The binder covers a largely helical surface of a MarR family transcriptional regulator from Lentilactobacillus hilgardii, where leucines and isoleucines lie among polar and charged side chains. It is a 70-residue, three-helix minibinder, and its third helix supplies most of the contact.

The target sequence is: MAFNEDQDFIQQLAQLNHEMTDYLNHHISYPNINANNYFYLLKLLNNPNIIQNDFSSLVKLNQSTITRSVNALEKNGYLMKHAATDKRSHTLQLTESGTTAAKDISALIDDLNNNILACDPKIDVATLIQRMRQLNSPSPTSHNRLNGESA

The binder starts as: SPFFDDARRISRLAYDGRLTPEERERAKRRALEVMAEELERAERAGGDRRVAGVALVRLLRAIFFHATLQ

This is the structural model for those sequences.
């Protein structure tokens, strides 16, 4: 009758997200950069001068969210928009401050990922993470939903 | 519930002043290994996917606590 939140898969995922968010917000020390927007800088670091529409496809969020986040990062001095060659769109470029922040945050993320992946030689964390990612993919075997909840 | 308490157990081990740093790390790893064994058992049982999914996320939470408590 009463929902047992401690055994609820959705609640467990929400708690994991909360814990990861808290960690990142505590350790990211750049104004107006946090767990919800840091990856914009990392993507721009790896994709210099990307056209904003291509950036929207890369980030996989709705366009209004991406537009607001890009504008806020520009306002806060971490990126700039430039008119693209076709004059109908903009390219996005990290500023010097944005590049410094992106590199520092990238190093933080790399260290965290390494600690997670190497937590115990007896535990294949990479496989566990891939299982998590596959939960977000469309099911390629819709027929299997009728035959089994699990293998 | 063992599933709920495992992240707290890893956290408590991180702050146990009675253990040396080496003993503390070994105890945290053993707790992770127990939880990994629980996930494997849930999968082998022909697997209620909800039970296995909860065990998977609990293990990932404990791994994250272990990786961040330094």
């Amino acid at each position: 009758m009463a929902f047992n939140e401690d055994q609820d898969f959705i609640q467990q995922l929400a708690q994991l997200n909360h814990e990861m968010t808290d960690y990142l917000n505590h350790h990211i020390s750049y104004p107006n950069i946090n767990a919800n927007n840091y990856f914009y800088l990392l993507k721009l670091l790896n994709n210099p001068n990307i056209i904003q529409n291509d950036f929207s496809s890369l980030v996989k969020l709705n366009q209004s969210t991406i537009t607001r986040s890009v504008n806020a990062l520009e306002k806060n001095g971490y990126l700039m928009k430039h008119a693209a060659t076709d004059k109908r769109s903009h390219t996005l470029q990290l500023t010097e401050s944005g590049t410094t922040a992106a590199k520092d945050i990238s190093a933080l993320i790399d260290d965290l990922n390494n600690n997670i992946l190497a937590c115990d030689p007896k535990i294949d964390v990479a496989t566990l993470i891939q299982r998590m990612r596959q939960l977000n993919s469309p099911s390629p075997t819709s027929h299997n939903r009728l035959n089994g909840e699990s293998a | 519930s063992p599933f709920f308490d495992d992240a707290r157990r890893i956290s408590r081990l991180a702050y146990d002043g009675r253990l040396t740093p080496e003993e503390r790390e070994r105890a945290k790893r053993r707790a992770l290994e127990v939880m990994a064994e629980e996930l494997e058992r849930a999968e082998r049982a022909g697997g209620d996917r909800r039970v296995a999914g909860v065990a998977l996320v609990r293990l990932l939470r404990a791994i994250f606590f272990h990786a961040t408590l330094q």

All structures and effects described here are computational predictions, judged at the binding interface, and none is measured. Each variant is built on and compared with the parent, meaning the best design so far. Replacements are always in the binder.

A67I enlarges a third-helix alanine that rests against the target's Asn115 and Ile116. Is this variant predicted to bind worse than its parent? No, better, and it becomes the parent. Isoleucine also reaches the target's Tyr23 and Leu112, and the binder shifts so that its Ser1, Arg8 and Tyr15 meet the target's Asp6, Gln15 and His26, respectively. Both the extra nonpolar packing and the new position may help.

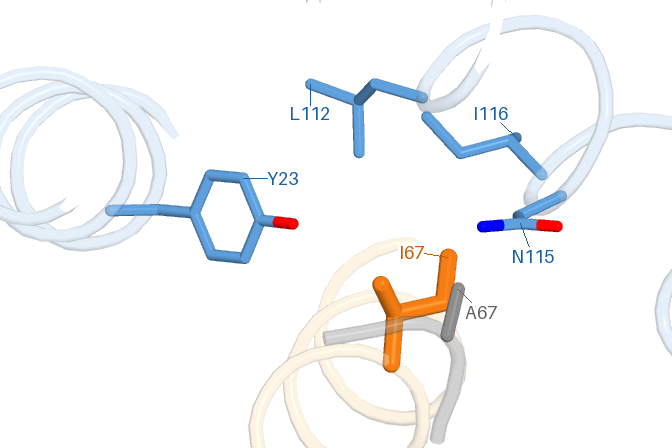
A67I is shown with the target's Tyr23, Leu112, Asn115 and Ile116, with the old side chain gray, the new one orange and target residues blue. Throughout, dashed lines are the polar contacts of just the one model drawn; the text counts only contacts that most of the models share.

In the second helix, Ala36 only grazes the target's Ile123. What does A36E do to predicted binding? Nothing notable, and the parent stays. Glutamate makes equally little contact, suggesting that this position has room for a charge.

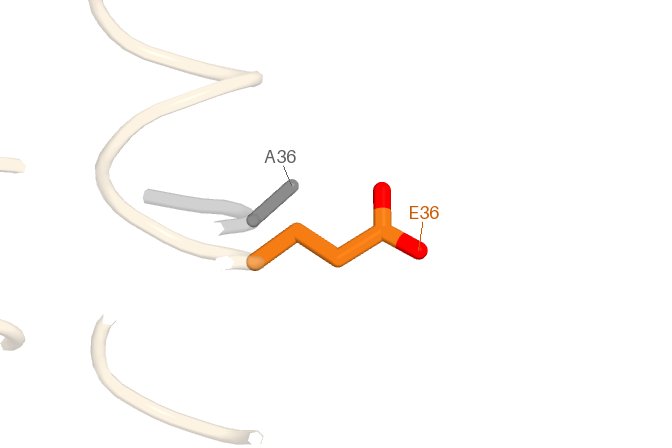
A36E is shown with no target residue close enough to draw.

Binder Arg58 forms a salt bridge with the target's Asp6 and lies against Gln12, while binder Thr68 brushes the target's Tyr23. Are R58E and T68A together bad news for binding? Yes, predicted binding suffers. Ala68 packs against Tyr23, but the salt bridge disappears and the binder shifts. Placing an acid near Asp6 is a plausible cause, though the two replacements are not separated.

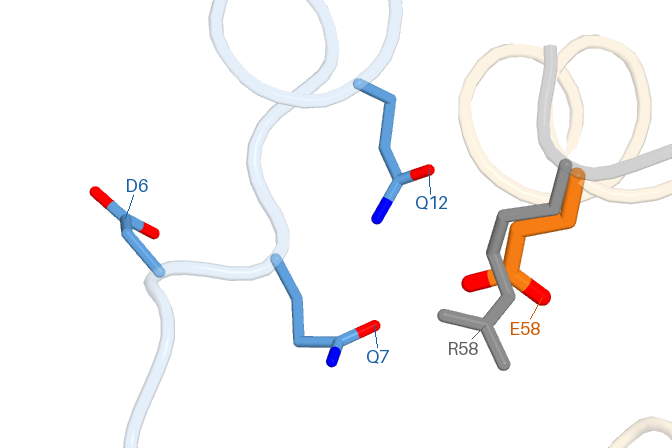
R58E is shown with the target's Asp6, Gln7 and Gln12.

Gln70, at the binder's tail, has no lasting contact with the target. Would Q70S make a stronger or a weaker candidate? Weaker, by prediction. Serine finds no partner either, yet the binder moves and its Ser1, Arg8 and Tyr15 lose their contacts. Nothing at position 70 explains this.

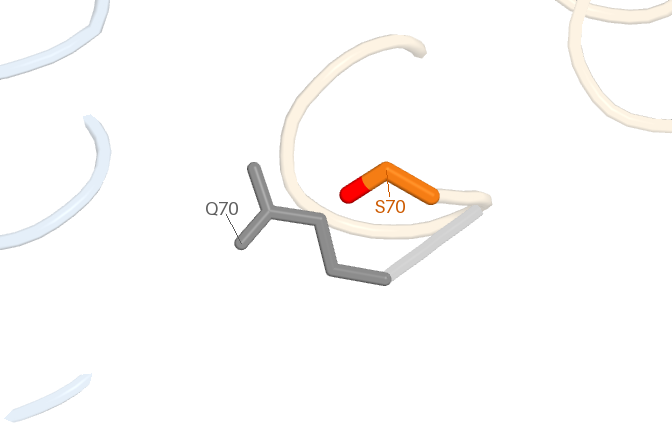
Q70S is shown with no target residue within drawing range.

Binder Met35 sits against the target's Cys119 and Ile123, and binder Gly53 skims the target's Phe9. Is pairing M35L with G53R favourable? No, it is computed to be unfavourable. Arg53 packs against the target's Phe9 and Leu135, but Leu35 loses touch and the binder shifts. Branched leucine may lack methionine's reach, although either replacement could be responsible.

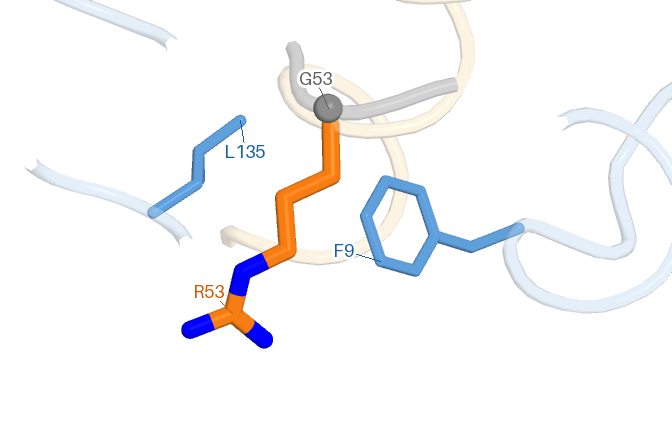
G53R is shown with the target's Phe9 and Leu135.

R58H replaces the arginine that pairs with the target's Asp6 and leans on Gln12. Does predicted binding go down? Yes, it does. Histidine touches both residues and hydrogen-bonds to the Asp6 backbone, but the salt bridge is gone and the binder moves. A long, positive side chain seems to suit this spot better than a shorter, mostly neutral ring.

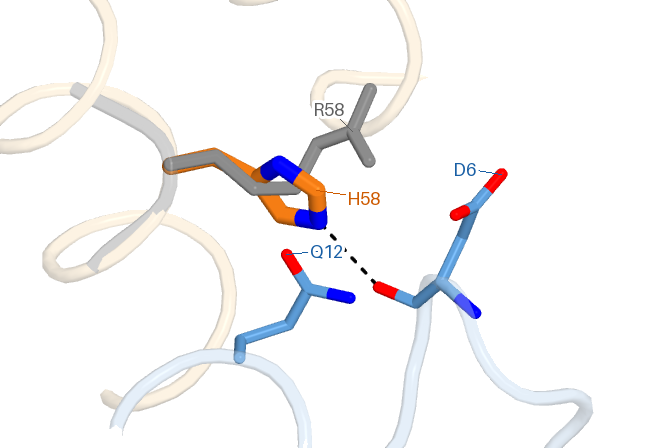
R58H is shown with the target's Asp6 and Gln12.

Binder Leu59 packs against the target's Ile123 and Leu128. Binder Arg61 hydrogen-bonds to the target's Gln12, lies along Gln15 and Leu16, and forms a salt bridge with Glu19. Is the variant with L59Y and R61N predicted to bind worse than the parent? Yes, far worse, with no reliable placement on the target. Tyrosine may crowd its site, and asparagine lacks arginine's length and charge, but their effects cannot be told apart.

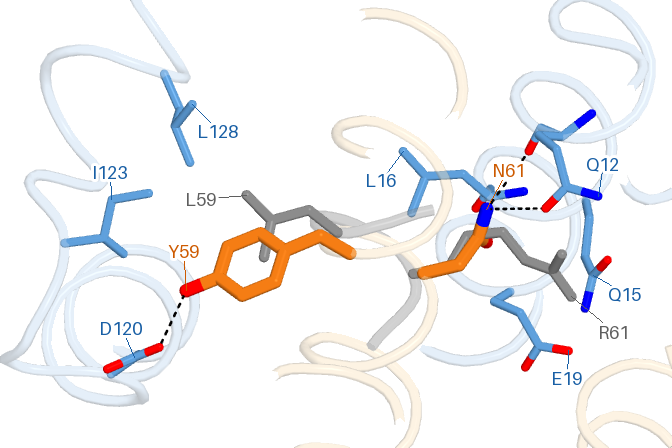
R61N and L59Y are shown with the target's Gln12, Gln15, Leu16, Glu19, Asp120, Ile123 and Leu128.

L59M changes only the leucine beside the target's Ile123 and Leu128. What does it do to binding? Predicted binding holds steady, so the parent stays. The binder shifts, Met59 meets the target's Pro121, and binder Glu43 pairs with the target's Lys122. These new contacts apparently offset lost packing against the target's Ile123 and Met132.

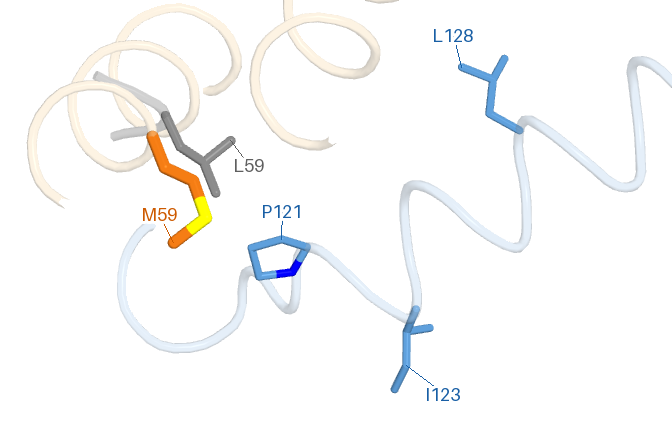
L59M is shown with the target's Pro121, Ile123 and Leu128.

Binder Tyr15 rests on the target's His26, while binder Arg61 spans the target's Gln12, Gln15, Leu16 and Glu19. Are Y15F and R61Q bad news? Yes, predicted binding suffers greatly, and no trustworthy complex emerges. Phenylalanine keeps the ring, whereas glutamine gives up the charge that pairs with Glu19. That makes R61Q the likelier cause, though it is not tested alone.

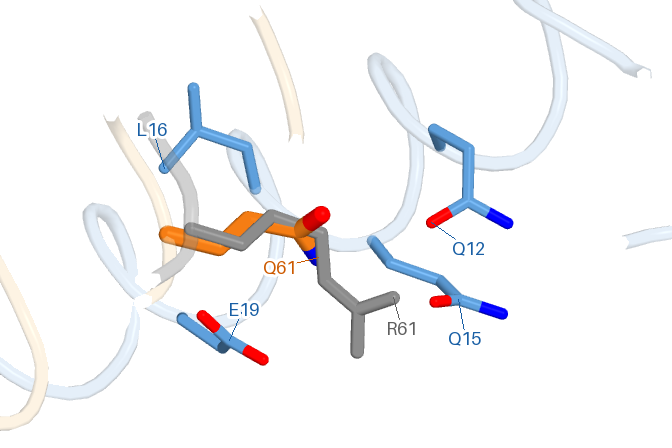
R61Q is shown with the target's Gln12, Gln15, Leu16 and Glu19.

Binder Phe64 nestles among the target's Glu19, Met20, Tyr23, Leu112 and Ile116. Would F64D make a stronger or a weaker candidate? Much weaker, the prediction suggests, and its position on the target is uncertain. Aspartate probably leaves this mostly nonpolar pocket unfilled while bringing a negative charge close to Glu19.

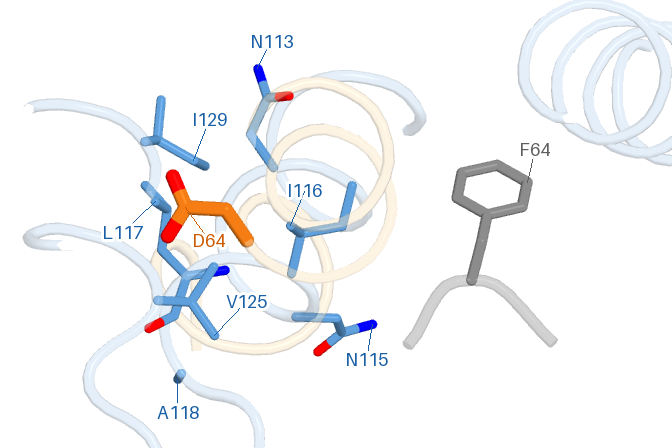
F64D, laid onto the parent's pose, is shown with the target's Asn113, Asn115, Ile116, Leu117, Ala118, Val125 and Ile129.

Y15R swaps out the first-helix ring that lies against the target's His26. Is the change favourable for binding? No, it is predicted to be unfavourable. Arginine still touches His26, but binder Phe64 loses the target's Ile116. A rigid aromatic ring may support this end of the interface better than a flexible chain.

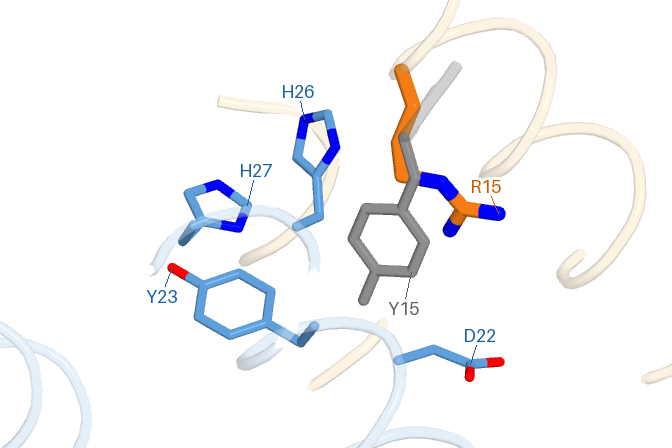
Y15R is shown with the target's Asp22, Tyr23, His26 and His27.

R61Y replaces the arginine that hydrogen-bonds to the target's Gln12 and pairs with Glu19. Does modelled binding go down? Yes, sharply. Tyrosine keeps the packing against the target's Gln15, Leu16 and Glu19 but makes neither polar interaction, and some nonpolar contacts elsewhere disappear. Filling the space seems insufficient here.

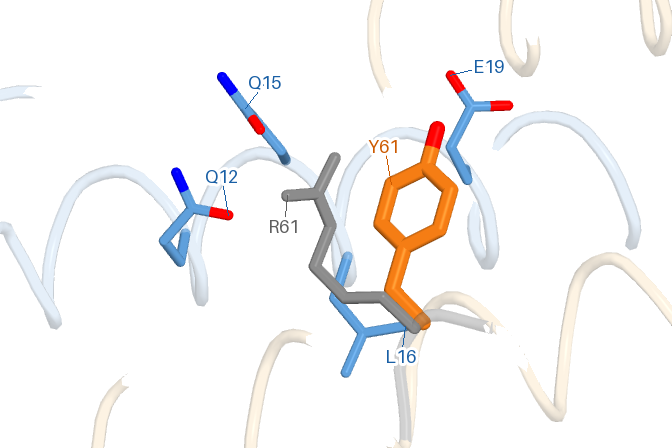
R61Y is shown with the target's Gln12, Gln15, Leu16 and Glu19.

Binder Val54 touches the target's Gln7 and Phe9. Is the V54L variant expected to bind worse than the parent? No, they are comparable, and the parent stays. Leucine keeps both contacts, so a larger nonpolar group seems to fit. Binder Arg58 loses its salt bridge with the target's Asp6, suggesting that this bridge is not always essential.

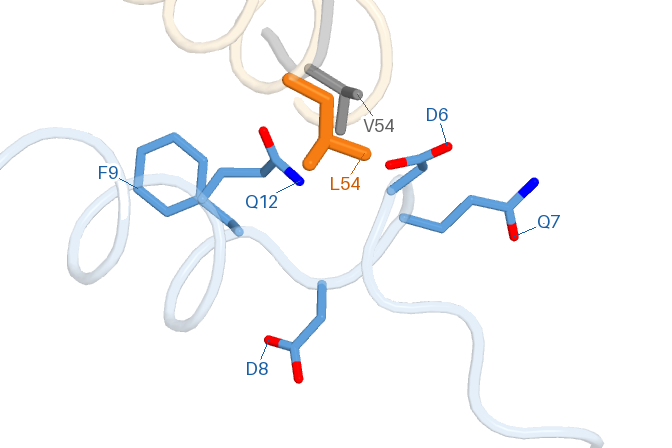
V54L is shown with the target's Asp6, Gln7, Asp8, Phe9 and Gln12.

R61K puts lysine in place of the arginine linking the target's Gln12 and Glu19. What does it do to predicted binding? It weakens it greatly. Lysine hydrogen-bonds to Gln12 and Gln15 but misses Glu19, and binder Arg8 loses its own bond to Gln15. Charge alone appears inadequate: arginine's longer reach and broad guanidinium group probably let it hold Gln12 and Glu19 at once.

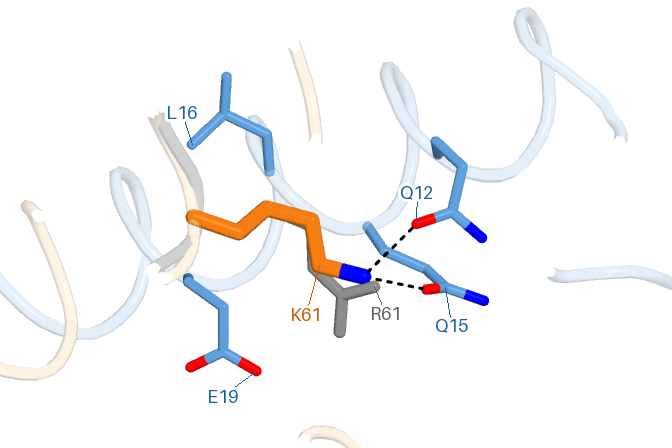
R61K is shown with the target's Gln12, Gln15, Leu16 and Glu19.

Binder Arg8 hydrogen-bonds to the target's Gln15 from the first helix. Is R8G bad news for binding? Yes, computed binding suffers. Glycine makes no lasting contact, so the missing hydrogen bond is a likely reason, and glycine may also loosen the helix.

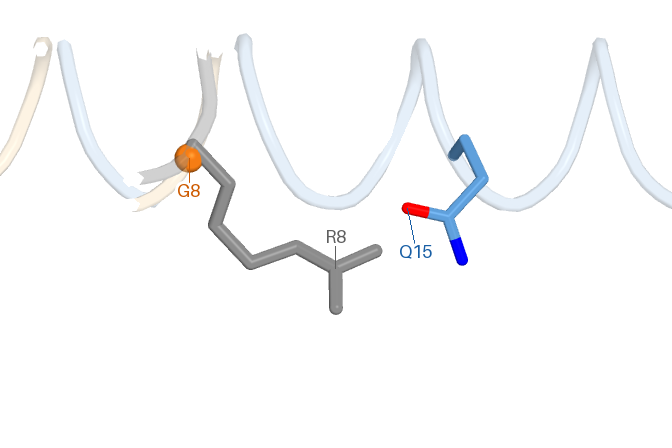
R8G is shown with the target's Gln15.

Binder Leu32 has no consistent target contact, and binder Gly53 just brushes the target's Phe9. Would L32R with G53Q make a stronger or a weaker candidate? Stronger, by prediction, and this variant becomes the parent. Gln53 packs against the target's Phe9 and Leu135 and hydrogen-bonds to Asn136, while Arg32 grazes the target's Asp120. These gains seem to outweigh some lost packing, including that of binder Ile67 against the target's Leu112, but neither replacement can be credited alone.

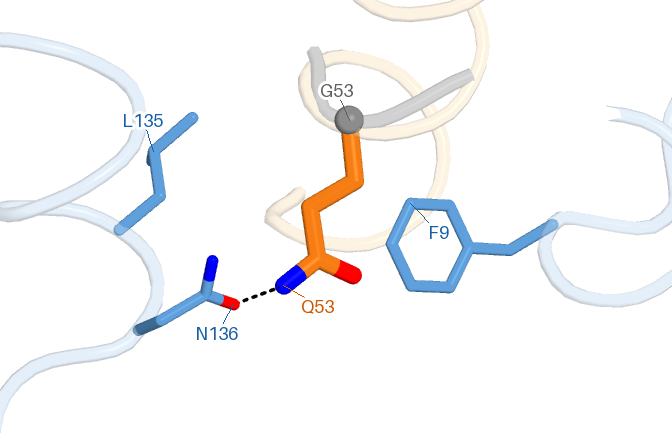
G53Q is shown with the target's Phe9, Leu135 and Asn136.

R32W replaces the newly installed arginine, which lightly touches the target's Asp120. Is this a favourable change? No, the prediction is unfavourable. Tryptophan makes fuller contact with Asp120, but an acidic neighbour probably prefers a positive charge to a large neutral ring.

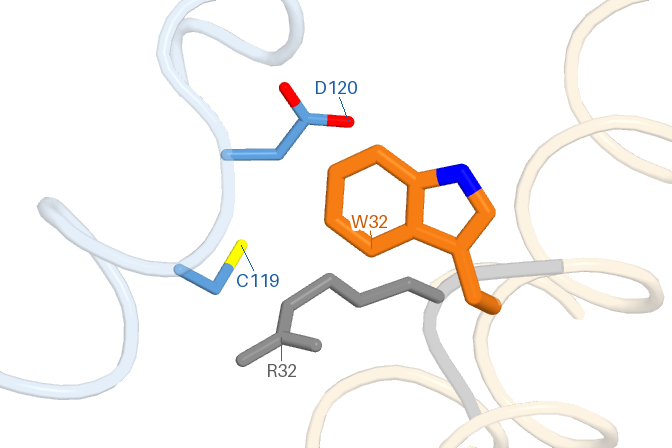
R32W is shown with the target's Cys119 and Asp120.

I67A restores alanine where the parent's isoleucine packs against the target's Asn115 and Ile116. Does predicted binding go down? No, it goes up, and this variant becomes the parent. Alanine keeps both contacts, while binder His66 and Gln70 settle against the target's Cys119 and Asn115, respectively. Isoleucine's earlier advantage seems to depend on context: once it no longer reaches the target's Leu112, a smaller residue may let the helix end sit closer.

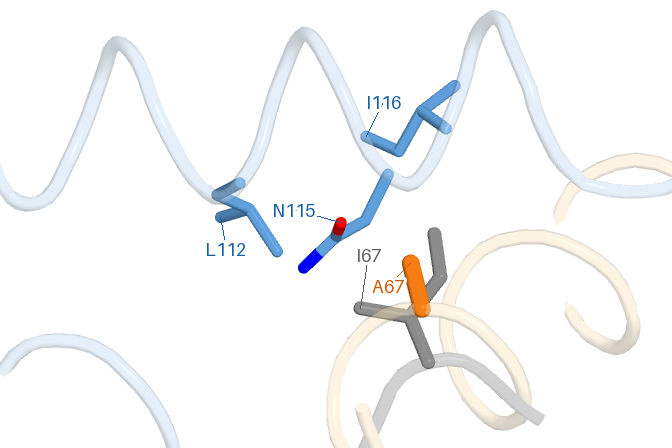
I67A is shown with the target's Leu112, Asn115 and Ile116.

Binder Ala36 now has no regular target contact, and binder Glu43 forms a salt bridge with the target's Arg131. Is the variant with A36E and E43D predicted to bind worse than the parent? No, they are comparable, and the parent stays. Asp43 keeps the bridge. Glu36 pairs with the target's Lys122 but also approaches its Asp120, so attraction and repulsion may cancel.

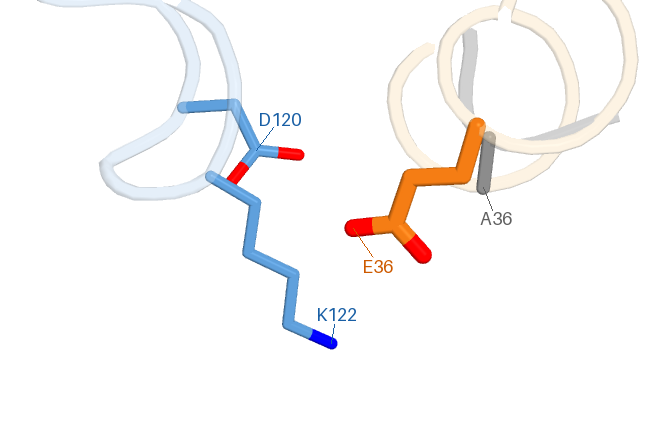
A36E is shown with the target's Asp120 and Lys122.

The best design overall carries L32R and G53Q, with position 67 back to alanine. It is predicted to bind far better than the starting design, through a confidently modelled interface.

Its sequence is: SPFFDDARRISRLAYDGRLTPEERERAKRRAREVMAEELERAERAGGDRRVAQVALVRLLRAIFFHATLQ

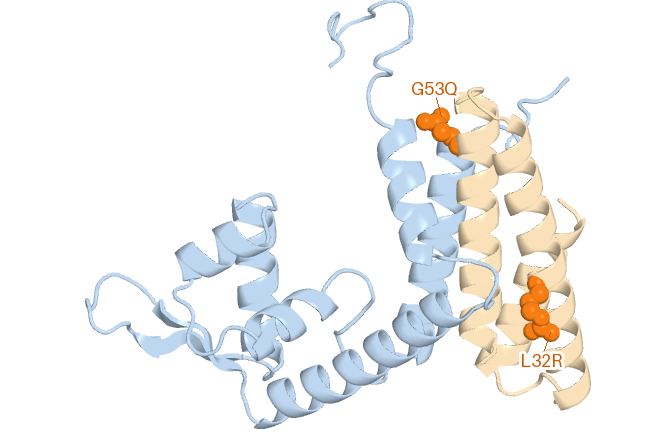
The final complex is shown with the target pale blue, the binder pale orange and the side chains that differ from the start as orange spheres.

The predictions favour a binder anchored by its third helix. Position 61 wants arginine, joining the target's Gln12 and Glu19, and position 64 suits phenylalanine in the pocket beside the target's Met20, Tyr23 and Leu112. Binder Leu56, Val57, Leu60 and Ile63 supply further nonpolar packing, though they are never varied. Around this core, the predictions favour binder Arg58 near the target's Asp6, Arg8 near Gln15, Tyr15 against His26, and the combination of Arg32 near Asp120 with Gln53 reaching Asn136. The binder's Met35 and Gln70 also seem worth keeping.

Position 36 tolerates glutamate, 43 aspartate, 54 leucine and 59 methionine, while the best size at 67 depends on the rest of the design. The predictions argue most strongly against replacing binder Arg61, even with lysine, or putting an acid at 64, and also against trading away the positive side chains at 8, 32 and 58.